The target was a SAM-dependent methyltransferase from Betaproteobacteria.

Target sequence: MSDRSQESAFRSPQGEGARNNDLPFSPAAERNQQPILEVLRVVLPSQGTALEIAAGTGQHAVHFAAGLPAWSWQPTDQEPAMLPVIDARVREAGLGNVRAAQRLDVLSPTWPSEGPGFDAPFDAIFCANMLHISPWATCAALMQGASRHLGSEGVMITYGPYLEDHVPTSEGNLRFNDSLRATHPEWGIRRLEAVAEQAAVVGLQLKARHAMPANNLLLVWSRAGQAAREGTY

Starting binder sequence: MREYDRKMAEIEELAELLRERAPGDPEQQEAANDYLEFMDGVSTVFLGGHPKAALEQLQEIIDQLKEVIAEVEAANA

The two are predicted to dock like this:
Amino acid sequence: MSDRSQESAFRSPQGEGARNNDLPFSPAAERNQQPILEVLRVVLPSQGTALEIAAGTGQHAVHFAAGLPAWSWQPTDQEPAMLPVIDARVREAGLGNVRAAQRLDVLSPTWPSEGPGFDAPFDAIFCANMLHISPWATCAALMQGASRHLGSEGVMITYGPYLEDHVPTSEGNLRFNDSLRATHPEWGIRRLEAVAEQAAVVGLQLKARHAMPANNLLLVWSRAGQAAREGTY
Amino acid sequence: MREYDRKMAEIEELAELLRERAPGDPEQQEAANDYLEFMDGVSTVFLGGHPKAALEQLQEIIDQLKEVIAEVEAANA
Repeated sequence: MSDRSQESAFRSPQGEGARNNDLPFSPAAERNQQPILEVLRVVLPSQGTALEIAAGTGQHAVHFAAGLPAWSWQPTDQEPAMLPVIDARVREAGLGNVRAAQRLDVLSPTWPSEGPGFDAPFDAIFCANMLHISPWATCAALMQGASRHLGSEGVMITYGPYLEDHVPTSEGNLRFNDSLRATHPEWGIRRLEAVAEQAAVVGLQLKARHAMPANNLLLVWSRAGQAAREGTY
Repeated sequence: MREYDRKMAEIEELAELLRERAPGDPEQQEAANDYLEFMDGVSTVFLGGHPKAALEQLQEIIDQLKEVIAEVEAANA
């Protein structure tokens, strides 16, 4: 019998038909996408091209591209199975400013990991929730790749939980950190100061720190010596 | 996925219940928020390709919230 929902009639970006929808869904991305977008609008110029690393389900790519219509968005993920998920979600949203998803593992010697190379530097690189669920080596690789692919005025934006030497960590994130380390010994919530040391190795510096819901941070990284940015840390 | 969603919803309900059973107790109000933050972090483990580990951690949150609520209810009796 027809599932009254008629998949075509309910393939909307709202995801209300999630039980009958074949696309994976991230509740975290659903909750944080609007707060993140509000900060992106403040810290990013009016137009540009963005690379998204670890785009996952594509929910951020869709939300940010819709909220930044003068931006071109290049989503990527290291998991090949996620690329068609991202593309399907973009297609369902009807967006014209999102490029086809490409495979990118930050540990690969070149970016992207497969397919045609990028044709120009990026004005922004966005990476949410990768550093704490990957080995520490991915931090250095992210910084090295960002240094290679950012334009001269470009910024990298990382989002997620961080430890800070002089800022108390919520009990929720302390419990989460314990669970991460129990799952994989190389995982864990990273110290902001250690991440900043890795950025400095490649000539990047922390330019701005935005406190976000759920004891997360949005961090803006720029090339060292870049002056006169709003939201300077 | 369905089990994941059910556990997330149960945690939200238990956190709200804790707030209701410990009115005017700032430590328990903060504990409820801390469990919701822990749950939010676990959702990134699910998306990172580790759904079994994420489900186990959500169940741990459920169990801990139930224990805290039971302690609060015993103290109120």

All structures and binding effects described here were predicted by computation, and none was measured.

The first step, E37P in the binder's second helix, was predicted to impair binding severely. The glutamate had hydrogen-bonded to target S170 and rested against A214; with proline, the model could not place the binder reliably. Proline cannot make that side-chain bond and probably also disturbed the helix. The starting design remained the running best.

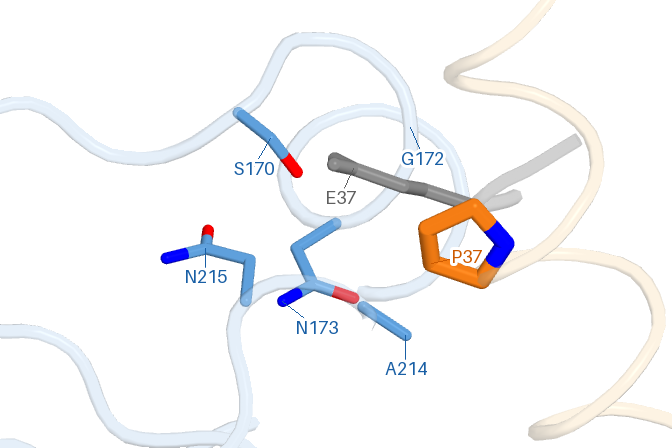
E37P near target S170 and A214, with the old side chain in gray, the new one in orange and target residues in blue. Throughout, dashed lines are the polar contacts of just the one model drawn; only those that persist from model to model count as bonds in the text.

D40Y, in the same helix, ranked about level with the start. A salt bridge to target R31 gave way to tyrosine contacts with A28 and R31, while binder E37 gained a hydrogen bond to target N215. These gains may have offset the lost charge pair. The replacement was not kept.

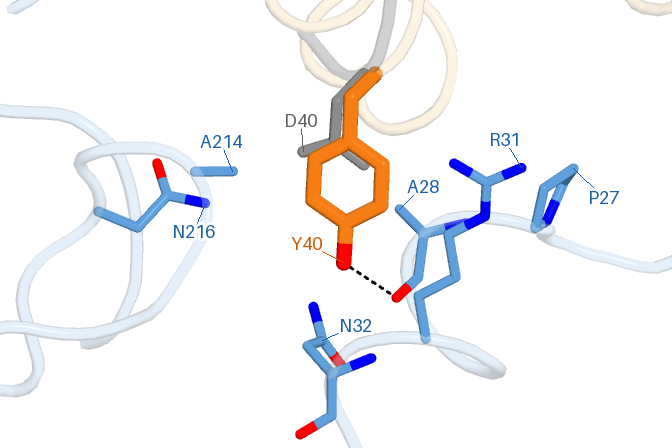
D40Y beside target A28 and R31.

With L47F, also in the second helix, the modelled interaction became much stronger. Leucine had touched target S26 and T57; phenylalanine kept both and reached P24 and F25, suggesting that a broad aromatic ring covered this loop surface better. Binder E37 added contact with target G172 and a hydrogen bond to the N173 backbone, and binder V45 met target W187, although binder Y4 lost target P27. This design became the running best.

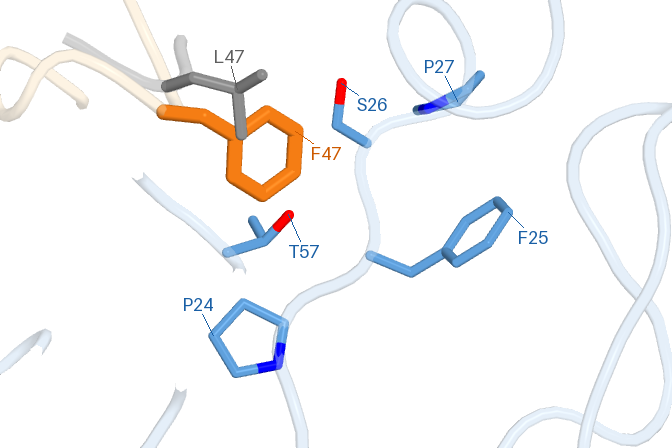
L47F among target P24, F25, S26 and T57.

F38V ranked far worse than the running best. In the second helix, the phenylalanine had lain against target R175, F176 and S179, whereas valine reached only G172 and R175. Binder E37 also lost its bond to the target N173 backbone. Valine was probably too small to stand in for a ring next to target F176.

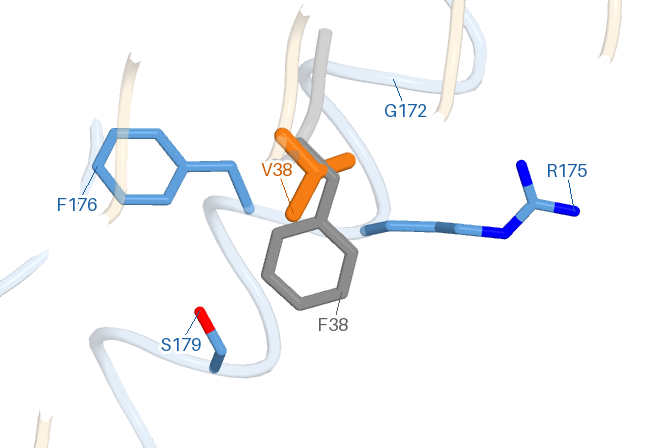
F38V with target G172, R175, F176 and S179.

In the third helix, Q57H made the binder much less likely to bind, by the model. Glutamine had hydrogen-bonded to target S179 and T183; histidine held only S179, and the binder shifted. Binder E12 gained a salt bridge to target R31 and E37 a bond to N215, but binder V42 lost target F176 and T44 lost its bond to H132. The rigid ring may have fitted poorly where a flexible chain had been.

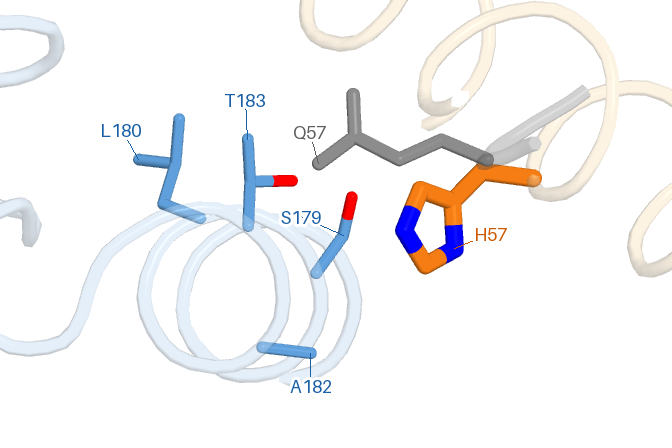
Q57H near target S179 and T183.

The next step, E37H, was predicted to impair binding greatly. Histidine still touched target A214 but gave up the glutamate's contact with G172 and its hydrogen bonds to S170 and the N173 backbone. Like the proline result, this suggested that the site needed the carboxylate's reach and ability to accept hydrogen bonds.

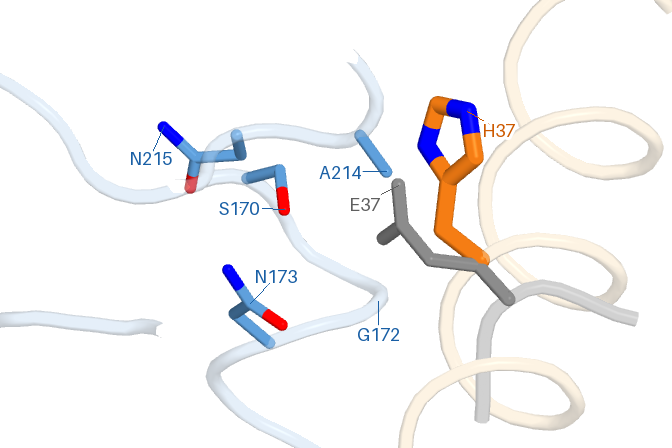
E37H beside target S170, G172, N173 and A214.

Q57L ranked worse. Leucine stayed against target S179 but could not form glutamine's hydrogen bonds to S179 and T183, and binder E37 lost its hold on target G172 and N173. The branched side chain apparently gave up polar contacts without reaching any new surface in return.

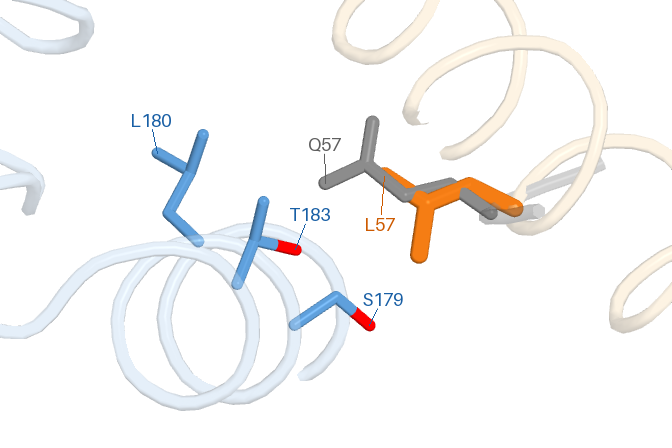
Q57L with target S179, L180 and T183.

M1S, at the binder's N-terminus, was predicted to improve binding. Methionine had touched target P24, while serine made no lasting contact with the target, and binder Q57 lost its bond to target T183. These losses did not explain the gain. M1S joined L47F in the running best.

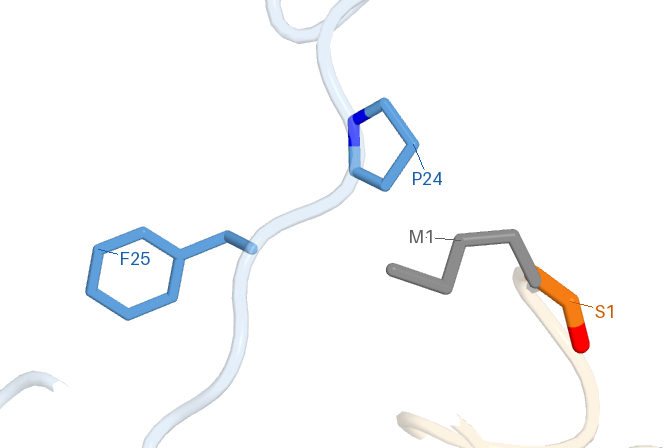
M1S near target P24 and F25.

The modelled interaction weakened sharply with F38E. Glutamate retained the phenylalanine's contacts with target R175 and F176 and formed a hydrogen bond to S179. However, binder Q57 and E60 both lost their bonds to that serine, with Q57 bonding to T183 instead. Taken with valine, this suggested that position 38 needed a large nonpolar face, which a charged group could not supply.

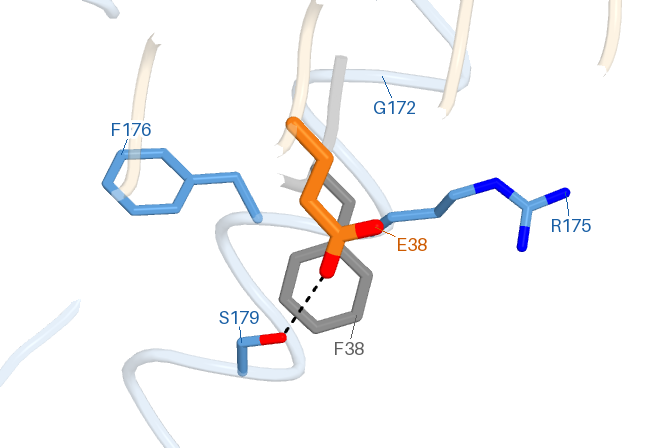
F38E beside target R175, F176 and S179.

T44V, in the second helix, ranked far worse. Valine has nearly the shape of threonine and still touched target N129, but without the hydroxyl it lost the hydrogen bond to H132. The binder shifted, and its E60 lost the bond to target S179. So small a chemical change pointed to the hydroxyl as an anchor for the pose.

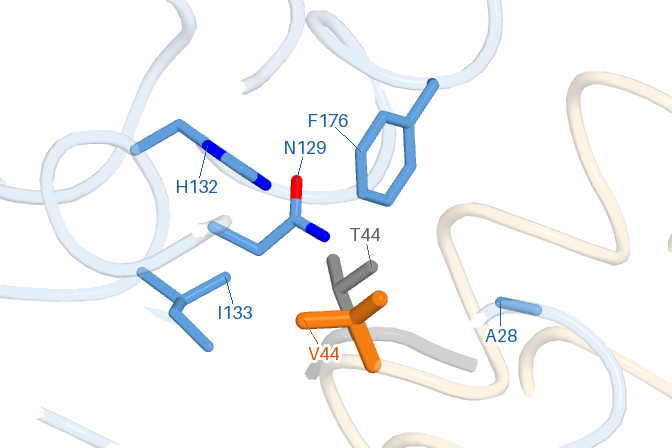
T44V near target N129 and H132.

By the model, T44N also made binding less likely. Asparagine kept the contact with target N129 but, although polar, did not reproduce threonine's bond to H132. Binder E60 again lost its bond to target S179, while Q57 gained one to T183. Polarity alone seemed insufficient; the bonding group probably had to sit where threonine held it.

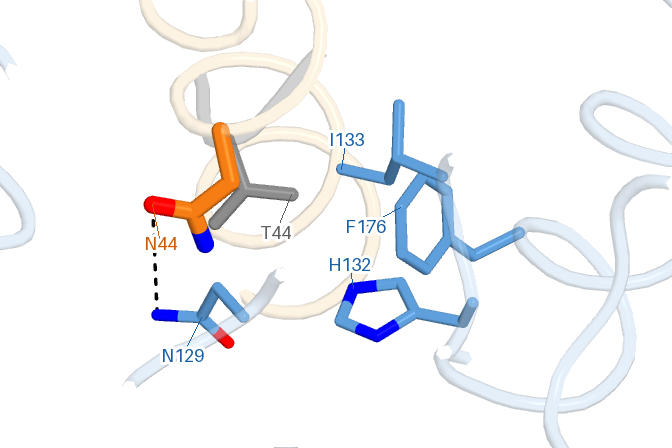
T44N with target N129 and H132.

Q57M strengthened the modelled interaction. Methionine gave up glutamine's hydrogen bond to target S179 but lay along S179, L180 and T183. Long, flexible and unbranched like glutamine, it could plausibly follow this target helix in a way that leucine and histidine could not, with added nonpolar contact repaying the lost bond. Q57M was carried into the running best.

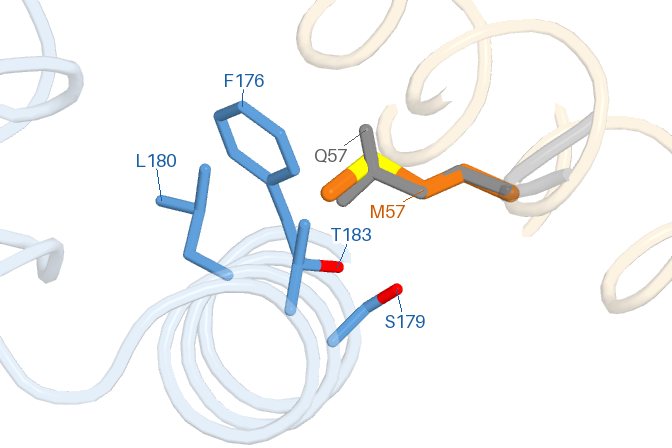
Q57M alongside target S179, L180 and T183.

V42L, in the second helix, was predicted to impair binding substantially. Both valine and leucine touched target F176, and the only contact lost was the bond from binder E37 to the target N173 backbone. The larger side chain may have nudged the helix, but the contacts did not clearly account for so large an effect.

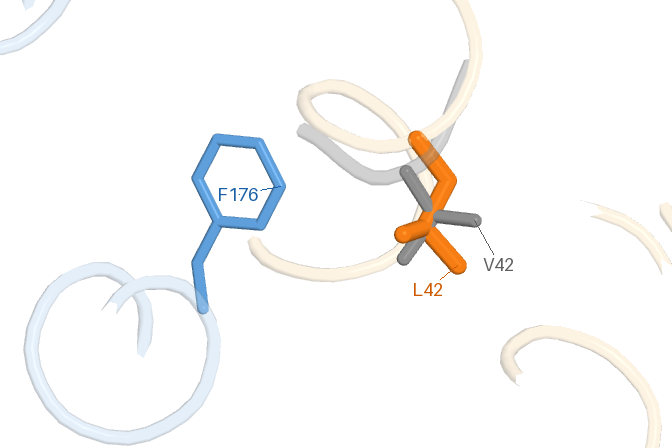
V42L next to target F176.

Y35E, earlier in that helix, ranked far worse. Tyrosine had both leaned against target R175 and hydrogen-bonded to it; glutamate formed a salt bridge instead. Binder E37 lost target G172 and N173, and binder V45 lost target W187. A charge pair apparently could not replace the ring's support of the surrounding interface.

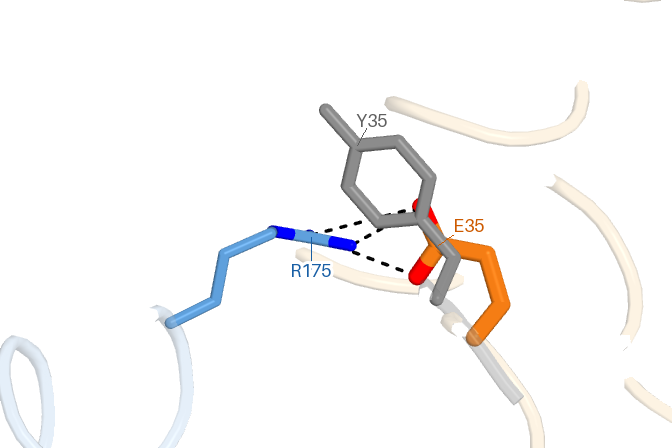
Y35E beside target R175.

With Y35H, the modelled interaction became much weaker. Histidine only grazed target R175, losing tyrosine's hydrogen bond and close fit. Binder D34 lost target E171, and E37 lost its bond to the N173 backbone. Both replacements at position 35 suggested that the arginine was best met by a large ring with a far-reaching hydroxyl.

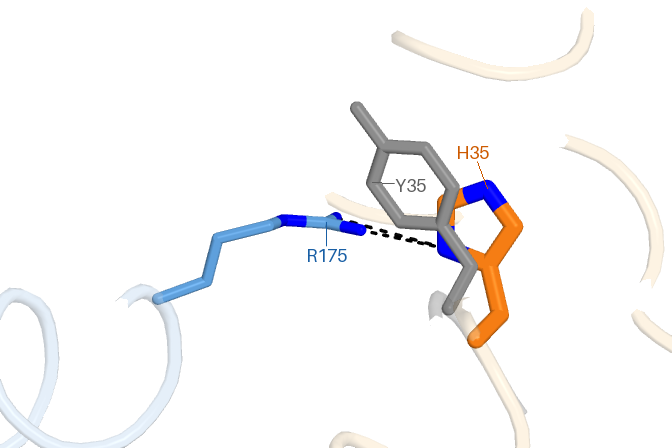
Y35H near target R175.

The best design overall carried M1S+L47F+Q57M. It ranked far better than the start, and its interface was predicted with confidence.

Final binder sequence: SREYDRKMAEIEELAELLRERAPGDPEQQEAANDYLEFMDGVSTVFFGGHPKAALEMLQEIIDQLKEVIAEVEAANA

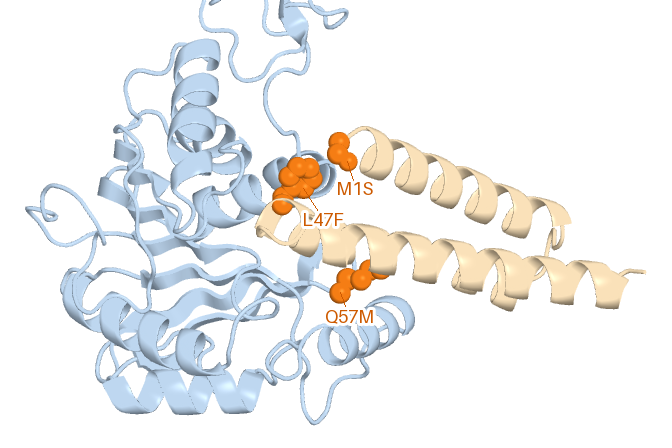
The whole final complex, with the target in pale blue, the binder in pale orange and the side chains that differ from the start as orange spheres.

The predictions favored an interface carried mainly by the binder's second helix, with large aromatic side chains at key positions: Y35 against target R175, F38 against R175, F176 and S179, and F47 across P24 to P27 and T57. They also favored precisely placed polar groups, with binder E37 bonding to target S170 and the N173 backbone, and binder T44 to target H132. Compact valine suited binder position 42 beside target F176, and flexible methionine suited position 57 along target S179, L180 and T183. Serine was preferred to methionine at binder position 1 for unclear reasons, while position 40 tolerated either aspartate or tyrosine beside target R31.

The changes to avoid in the binder, by these predictions, were smaller or charged residues at 35 and 38, proline or histidine at 37, loss of the threonine hydroxyl at 44, leucine at 42, and histidine or leucine at 57.